# Fitting an antibody Fv to a DUF3906 domain-containing protein

The target was a DUF3906 domain-containing protein: MYLYRMEVTIEGDRIPVIVAAENDQAAFSLVDVELEKYFLKPPEVDDATLYEKKRIHRGGGFVLPPKETG

The starting Fv, numbered sequentially along each chain, was: VH: EVQLVQSGAEVKKPGASVKVSCKASGYTFSYANIHWVRQAPGQGLEWIGGINPYTGKAYYRRKFQGRVTMTADTSTSTVYMELSSLRSEDTAVYYCARGPVFSLKPIRGLGYWGQGTLVTVSS VL: DVQVTQSPSSLSASVGDRVTITCRSSQSLLSSNGYNLLSWYLHKPGKAPQLLIYDASNRLSGVPDRFSGSGSGTDFTLTISSLQPEDFATYYCLQTLTRPRTFGQGTKVEIK

The two are predicted to dock like this:
Amino acid sequence: MYLYRMEVTIEGDRIPVIVAAENDQAAFSLVDVELEKYFLKPPEVDDATLYEKKRIHRGGGFVLPPKETG
Amino acid sequence: EVQLVQSGAEVKKPGASVKVSCKASGYTFSYANIHWVRQAPGQGLEWIGGINPYTGKAYYRRKFQGRVTMTADTSTSTVYMELSSLRSEDTAVYYCARGPVFSLKPIRGLGYWGQGTLVTVSS
Amino acid sequence: DVQVTQSPSSLSASVGDRVTITCRSSQSLLSSNGYNLLSWYLHKPGKAPQLLIYDASNRLSGVPDRFSGSGSGTDFTLTISSLQPEDFATYYCLQTLTRPRTFGQGTKVEIK
């Protein structure tokens, strides 16, 4: 089991997505599932990027830094 | 080091098809989308479309819809762009480029490009 | 489709000059959560394009400090503070707010 930190781009918005999955395939599928739950209409994902993953045994997490302002 | 290596130049007649390859190395292939951009002689850059290499989901500029197909082979880390019903105005250098990635130095654009593939369409 | 128009189409300059290139979008490129989805590329004949600036103002790691980007919404500027010999190239802006992604027509920077 891995914890995945991902970023998707939808209409120029960059949205962090965290999923727990057994492998990369399951993670990308779960991202689609979670986005469809979150948005009222199916989103047009322009890019989906894996930021990092970590194996979880007893727990784990990611610190999500503040949005970059440039 | 990240590299995108494209197949060699092609000469085609009008009405034919061309399939350009783009082999990726130096990163995990399925972690970023691949985009295709072309430049006709004396013209600017034109975005053609992109593909998610892991899902195989592709999206194309409307003017190419029906003539372009993008596919990915994860076993060889290679993306293909096939353009059919070629016309003389399709003569261009075709580039593949890697979409946004996160790393120690995040890149939120087309940061890595293939060397380009010249496709010439002449009668 | 969103159109982006560059100005000027070409310019002549000397080493050491300050160069300013503008990019105007047919609609705002500001996303709902505050990103300006405009980037700047450098392109030399026979070479692949190079990313310089993303999100209007973020310089890619390794790009010299003389390159800077500014602007928001519909009006954007690339500035080269002191032109160097390697900067003679064609520059393109690219909008990525909406599909299709659209490049500006290019600005050729030539030696005077």
């Amino acid at each position: 089991m891995y914890l995945y930190r991902m970023e998707v781009t939808i209409e120029g918005d960059r949205i962090p997505v965290i999923v727990a999955a057994e492998n990369d395939q399951a993670a990308f599928s779960l991202v689609d599932v979670e986005l469809e739950k979150y948005f009222l209409k199916p989103p047009e994902v322009d890019d989906a990027t894996l930021y990092e993953k970590k194996r979880i045994h007893r727990g784990g997490g990611f610190v999500l830094p503040p949005k970059e302002t440039g | 080091e990240v590299q995108l290596v494209q197949s060699g130049a092609e000469v085609k007649k009008p009405g034919a098809s061309v399939k350009v390859s783009c082999k990726a190395s130096g990163y995990t292939f399925s972690y970023a989308n691949i985009h295709w951009v072309r430049q006709a002689p004396g013209q600017g850059l034109e975005w053609i479309g992109g593909i998610n290499p892991y899902t195989g989901k592709a999206y194309y500029r409307r003017k190419f819809q029906g003539r372009v197909t993008m596919t990915a082979d994860t076993s060889t880390s290679t993306v293909y762009m096939e353009l059919s019903s070629l016309r003389s105005e399709d003569t261009a250098v075709y580039y593949c480029a890697r979409g946004p990635v996160f790393s120690l130095k995040p890149i939120r654009g087309l940061g890595y490009w293939g060397q380009g593939t010249l496709v010439t369409v002449s009668s | 489709d969103v159109q982006v128009t560059q100005s000027p189409s070409s310019l002549s300059a000397s080493v050491g000059d300050r160069v300013t290139i503008t990019c105007r979008s047919s609609q705002s490129l500001l996303s709902s959560n505050g990103y300006n989805l405009l980037s700047w590329y450098l392109h030399k004949p026979g070479k692949a394009p190079q990313l310089l600036i993303y999100d209007a103002s973020n310089r890619l790691s390794g790009v010299p400090d003389r390159f800077s980007g500014s602007g928001s919404g519909t009006d954007f500027t690339l500035t080269i503070s002191s032109l160097q010999p390697e900067d003679f190239a064609t520059y393109y802006c690219l909008q990525t707010l909406t599909r299709p992604r659209t490049f500006g027509q290019g600005t050729k920077v030539e030696i005077k």

Every structure and outcome here came from computational prediction, and none was measured in an experiment.

## The light-chain loop beside target D13

The first round, light-chain N33→S in CDR-L1, was predicted to be harmful. The asparagine had rested against target D13 and made backbone hydrogen bonds to target D13 and K67. With serine, the Fv could not be placed reliably. Serine offers the same backbone groups, so the asparagine side chain probably mattered for packing or loop shape.

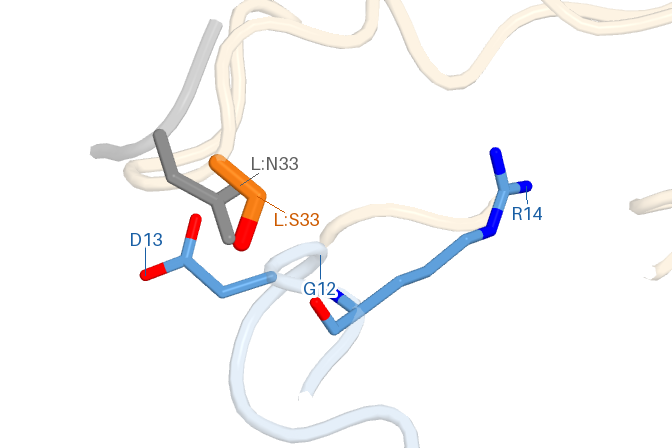
Light-chain N33→S overlaid on the parent pose near target G12, D13 and R14, with the old side chain gray, the new one orange and target residues blue. Each close-up shows one of several predicted models, with close polar atoms joined by dashes; only those that persist from model to model count as bonds in the text.

Light-chain S31→D, in the same loop, was also predicted to be harmful. The serine had sat against target G12 and hydrogen-bonded to D13, whereas the variant had no dependable binding mode. A likely reason is that aspartate replaced a hydrogen-bond donor with a negative charge beside another carboxylate. The starting design remained the parent sequence.

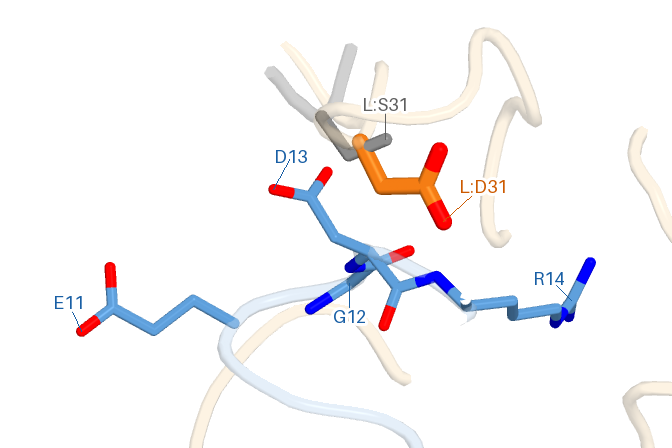
Light-chain S31→D overlaid on the parent pose beside target E11, G12, D13 and R14.

## Heavy-chain loops along target L50 and Y51

In round three, heavy-chain F102→W in CDR-H3 was predicted to be harmless but brought no gain, and it was not kept. Both rings lay against target Y51. The site apparently had room for an indole without rewarding its extra surface.

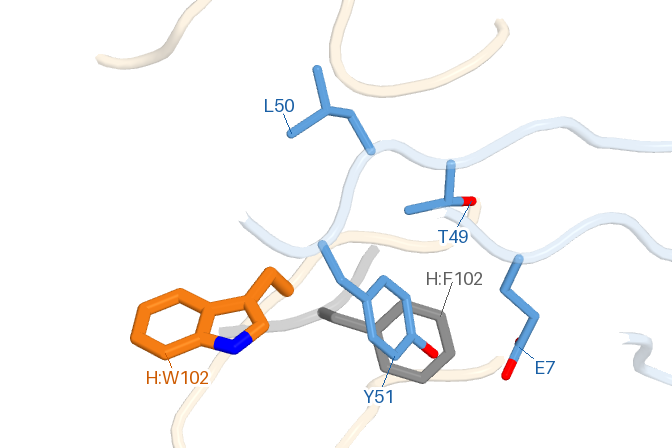
Heavy-chain F102→W with target E7, T49, L50 and Y51.

Heavy-chain Y31→I + P106→Y came next, a pair predicted to be harmful and set aside. Y31 in CDR-H1 had leaned on target L50, while P106 in CDR-H3 only grazed target E68. The variant gave no trustworthy complex. Losing the aromatic surface or the proline's restraint on the loop could each have been responsible.

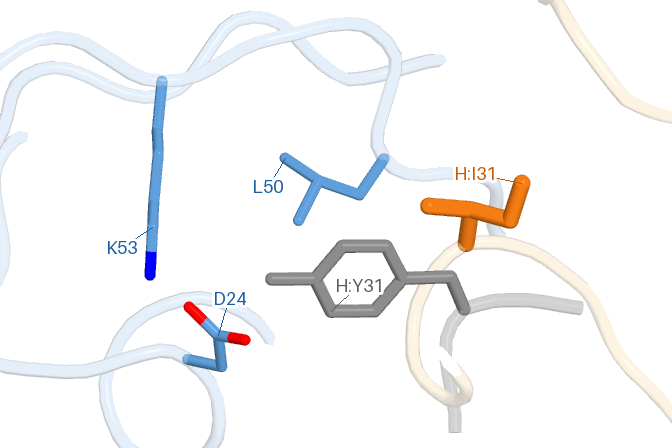
Heavy-chain Y31→I with target D24, L50 and K53.

## The light chain at the target's tail and G12 loop

Light-chain N58→S in CDR-L2 was predicted to be neutral, leaving the parent sequence as it was. Asparagine had brushed target E68 and G70, and serine brushed only G70. Elsewhere, heavy-chain P106 gained contact with target Y51 as heavy-chain Y54 lost contact with target F28. So peripheral a residue seemed to contribute little.

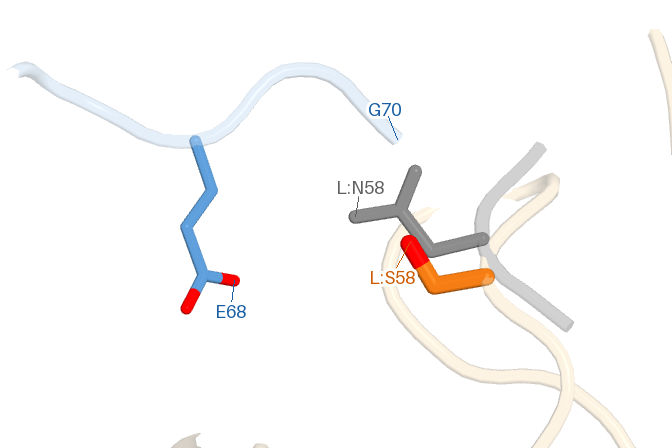
Light-chain N58→S near target E68 and G70.

Round six, light-chain L37→Q in CDR-L1, was likewise predicted to be harmless and was not adopted. Glutamine preserved leucine's contact with target G12 and added a hydrogen bond to its backbone. That bond may only have repaid the cost of taking an amide out of water.

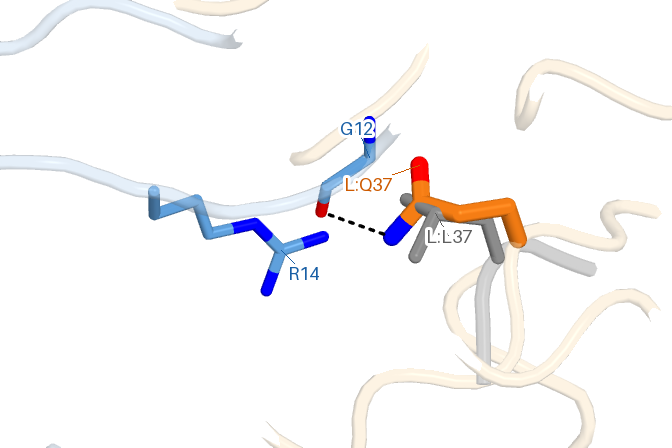
Light-chain L37→Q beside target G12 and R14.

## CDR-H3, CDR-L3 and their neighbours over the target's strands

Heavy-chain Y54→L + R108→Y was predicted to be helpful and became the parent sequence. In CDR-H2, leucine covered the same helical patch as tyrosine had, target D24, Q25 and F28. In CDR-H3, R108 had formed salt bridges with target E7 and E68 but lay against the like-charged target R14. Tyrosine hydrogen-bonded to E7 and packed against both E7 and R14, and heavy-chain F102 picked up target R5. Relief of charge repulsion is a plausible explanation, although the two substitutions were not tested separately.

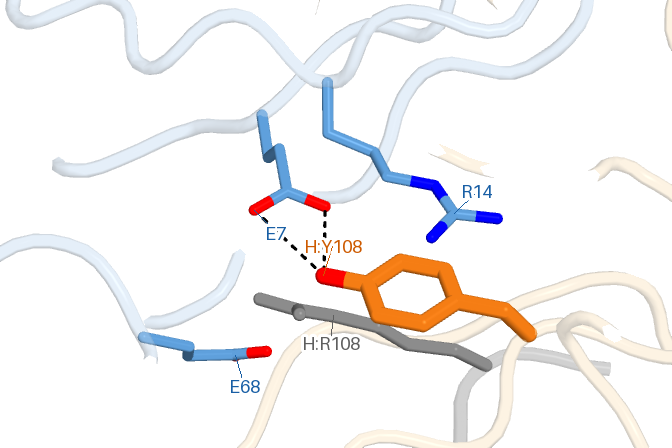
Heavy-chain R108→Y among target E7, R14 and E68.

Light-chain S32→D + R101→F, tried on this new parent sequence, was predicted to be very harmful. S32 in CDR-L1 had been in marginal contact with target D13, and R101 in CDR-L3 had formed a salt bridge with target D47. No convincing arrangement emerged for the variant, which was dropped. Adding an acid near one aspartate and removing the counter-charge of another could both have hurt.

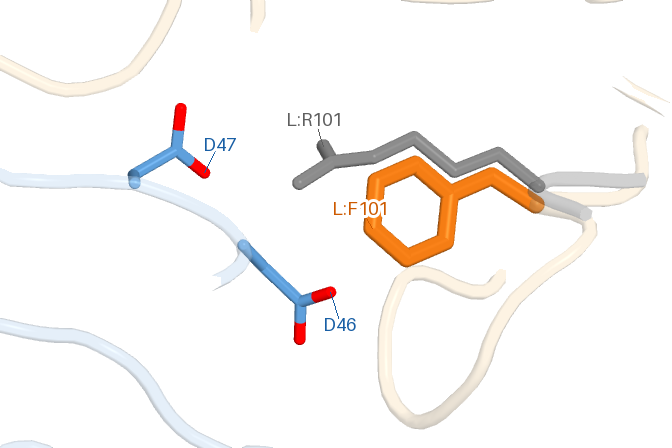
Light-chain R101→F next to target D46 and D47.

In round nine, heavy-chain G99→I at the base of CDR-H3 was predicted to be helpful and was carried forward. Glycine had made no consistent contact, and isoleucine only skimmed target T49 and Y51. Around it, heavy-chain Y31 gained a backbone-to-backbone hydrogen bond with target L50, heavy-chain Y59 bonded to target D47, and heavy-chain V101 settled on target T49. Heavy-chain P100 lost its packing with target D47, as did heavy-chain F102 with target R5 and E7. The branched residue may have acted mainly by reshaping or stiffening the loop.

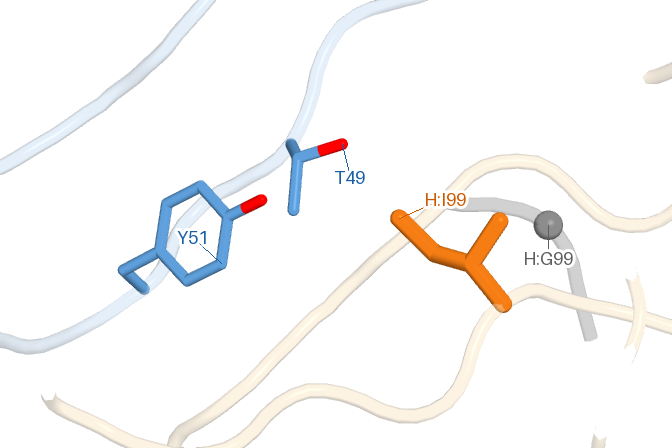
Heavy-chain G99→I near target T49 and Y51, with the earlier binder overlaid on the new pose.

Heavy-chain Y108→L was predicted to be strongly harmful, so tyrosine stayed. It had hydrogen-bonded to target E7 while lying against E7 and R14, and with leucine the docking became uncertain. Both arginine and tyrosine could give E7 a polar partner, which leucine cannot. Simply being uncharged and hydrophobic did not appear to be enough here.

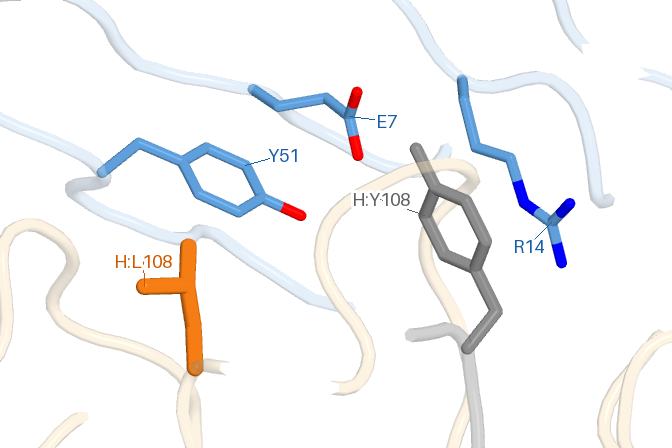
Heavy-chain Y108→L overlaid on the parent pose with target E7, R14 and Y51.

Round eleven introduced light-chain L97→K in CDR-L3, which was predicted to be helpful and joined the parent sequence. Leucine had lightly touched target E11 and G12, and lysine did the same while just reaching D46. Heavy-chain N33 gained a hydrogen bond to the backbone of target D46, heavy-chain L54 packed against target Q25, and heavy-chain Y59 traded its bond to target D47 for contact with D46. The lysine formed no salt bridge, so a longer-range attraction to this acidic area is only a reasonable guess.

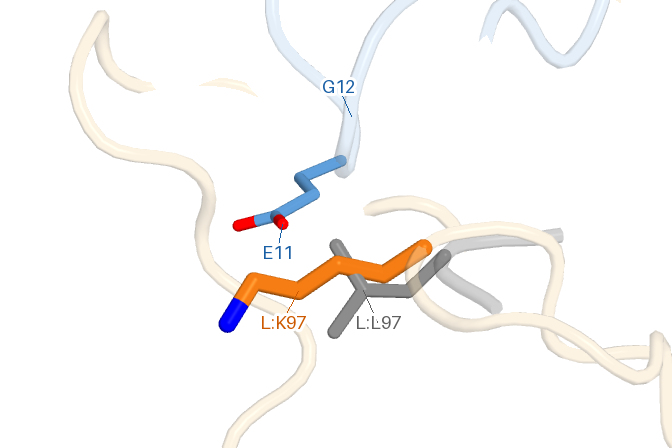
Light-chain L97→K beside target E11 and G12.

## The CDR-H3 tip and the surrounding loops

Heavy-chain S103→N + light-chain L37→Y was predicted to be very harmful and was discarded. S103 in CDR-H3 had made a backbone hydrogen bond to target R5 and rested on target E52, while asparagine held no lasting contact. The light-chain tyrosine kept leucine's contact with target G12, bonded to its backbone and reached target R14. The whole pose shifted, however: heavy-chain N33 lost contacts with target D46 and D47, and heavy-chain K57 lost a salt bridge to target D32. New packing against target F28, Y51 and E52 apparently did not compensate. Either substitution could have driven the shift.

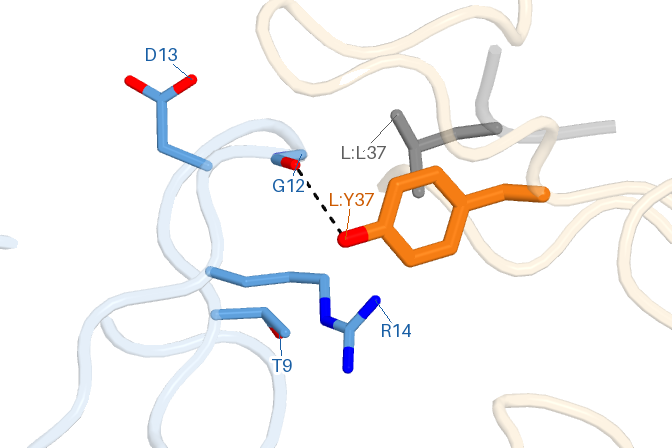
Light-chain L37→Y with target T9, G12, D13 and R14.

The pairing of heavy-chain S103→Y + light-chain K97→P was predicted to be harmful, and the parent sequence stood. Tyrosine gave up serine's contacts with target R5 and E52, while proline retained lysine's faint contacts with target E11, G12 and D46. Heavy-chain packing grew at target F28, Y51 and E52 and receded at Q25, D46 and T49. Proline removed a charge and constrained CDR-L3, which may have mattered, but its effect was not isolated.

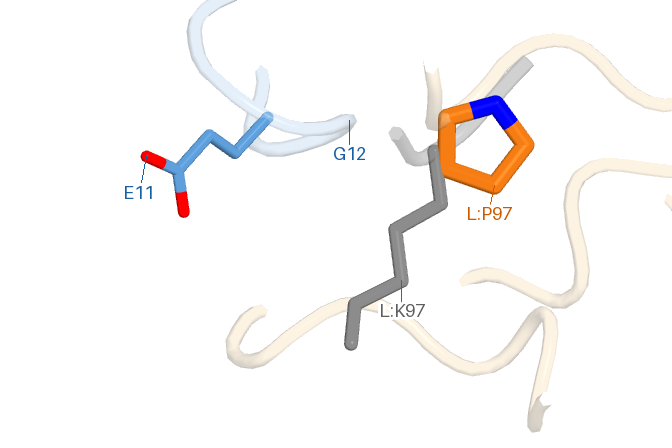
Light-chain K97→P beside target E11 and G12.

In round fourteen, heavy-chain N52→Y + S103→F was predicted to be helpful, and both substitutions were kept. N52 in CDR-H2 had hardly reached target F28 and A48. Tyrosine hydrogen-bonded to the backbone of target V45 and D46 and packed against D46 and A48. Heavy-chain F29 also came to rest on target D24, L50 and Y51, although heavy-chain N33 and H35 lost contacts with target D47, and heavy-chain L54 left target Q25.

Phenylalanine at 103, like asparagine and tyrosine before it, made no stable contact, so serine's interactions were dispensable at least in this setting. The contacts suggest that the longer reach of heavy-chain Y52 was useful, but an indirect contribution from F103 cannot be excluded.

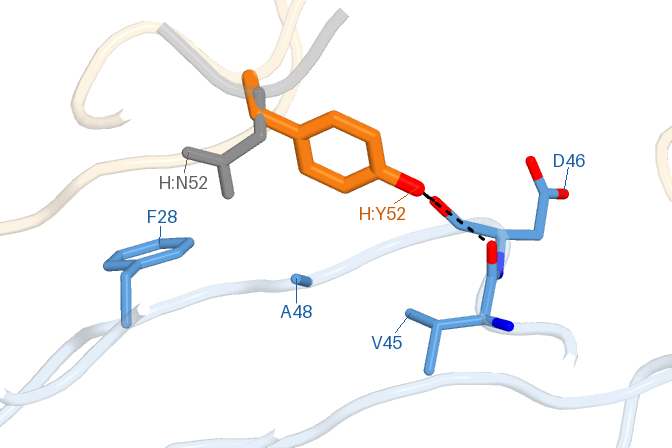
Heavy-chain N52→Y with target F28, V45, D46 and A48.

## CDR-H1 between helix and strand

Heavy-chain F29→D was predicted to be harmful and was not retained. The ring had spanned target D24 on the helix and L50 through K53 on the strand, whereas aspartate only grazed L50 and Y51. Heavy-chain N33 gained a hydrogen bond to target D47, but heavy-chain Y31 lost its bond to target D24 and heavy-chain Y108 came off D47. A short acid probably suited neither the broad packing surface nor the nearby carboxylates.

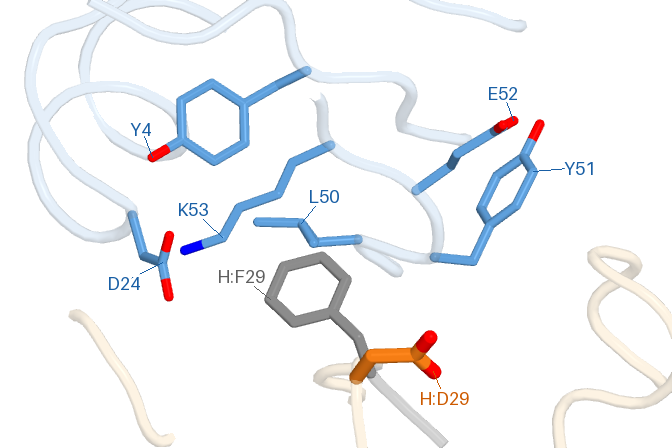
Heavy-chain F29→D among target Y4, D24, L50, Y51, E52 and K53.

## The surface around target E7 and R14

Heavy-chain Y108→R + light-chain Y35→R was predicted to be severely harmful. Y108 had by then covered target E7, T9, R14 and D47, still hydrogen-bonding to E7. Y35 in CDR-L1 had lain against target R14 and bonded to target K67. The variant could not be positioned with confidence and was dropped. Two arginines flanking R14 would plausibly repel it, though the starting design had accommodated one at heavy-chain 108.

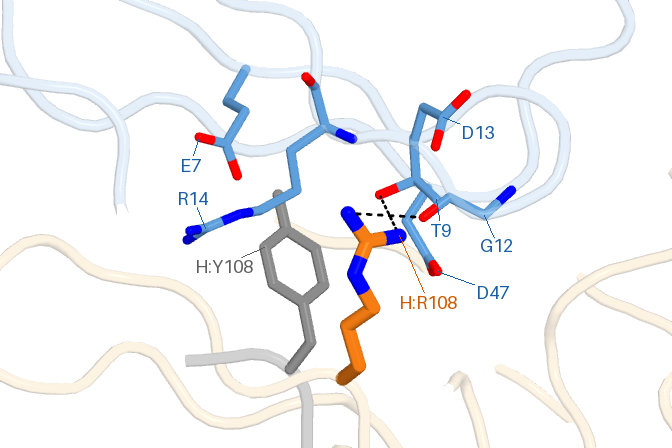
Heavy-chain Y108→R with target E7, T9, R14 and D47.

Heavy-chain L104→T + Y108→F, both in CDR-H3, was also predicted to be very harmful, and the parent sequence was unchanged. L104 had packed against target E52, and Y108 had supplied the hydrogen bond to target E7. No reliable complex was obtained. Phenylalanine keeps the ring but lacks the hydroxyl, which fits a need for a polar partner at E7, but shortening the leucine could also have contributed.

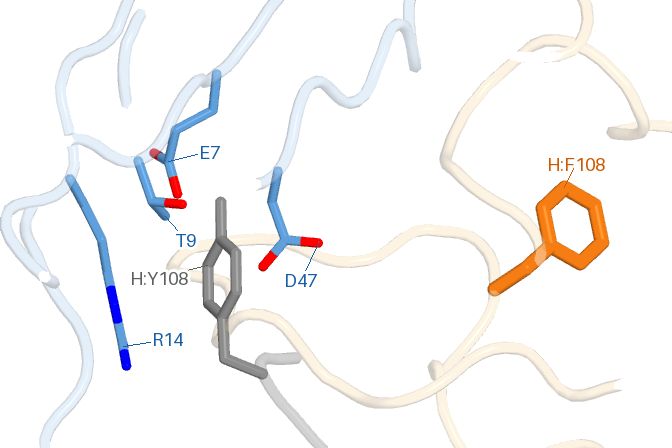
Heavy-chain Y108→F overlaid on the parent pose with target E7, T9, R14 and D47.

## The interface as a whole

The best design came from round fourteen and carried heavy-chain N52→Y + Y54→L + G99→I + S103→F + R108→Y with light-chain L97→K. It was predicted to be far better than the start, with a confidently modelled interface.

Its sequence was: VH: EVQLVQSGAEVKKPGASVKVSCKASGYTFSYANIHWVRQAPGQGLEWIGGIYPLTGKAYYRRKFQGRVTMTADTSTSTVYMELSSLRSEDTAVYYCARIPVFFLKPIYGLGYWGQGTLVTVSS VL: DVQVTQSPSSLSASVGDRVTITCRSSQSLLSSNGYNLLSWYLHKPGKAPQLLIYDASNRLSGVPDRFSGSGSGTDFTLTISSLQPEDFATYYCLQTKTRPRTFGQGTKVEIK

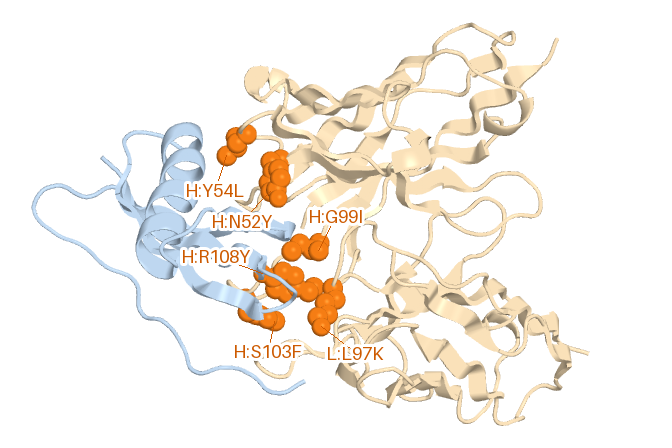
The final complex, with the target pale blue, the binder pale orange and the side chains that differ from the start as orange spheres.

The predictions favored tyrosines around target R14: one at light-chain 35, and one at heavy-chain 108 that could also hydrogen-bond to target E7. At target D46 and D47, the favored design placed light-chain R99 and R101 in salt bridges, with light-chain K97 nearby and heavy-chain Y52 reaching the target backbone. Aromatic heavy-chain F29 and Y31 covered the patch around target D24 and L50, while small, neutral, polar light-chain S31 and N33 held target D13. Isoleucine was preferred to glycine at heavy-chain 99, probably as support for the loop.

The predictions disfavored acids at light-chain 31 and heavy-chain 29, serine at light-chain 33 and leucine at heavy-chain 108. Paired substitutions also argued, less directly, against crowding target R14 with positive charge or removing the arginine at target D47. A larger ring at heavy-chain 102 or an extra hydrogen bond at light-chain 37 brought no predicted benefit.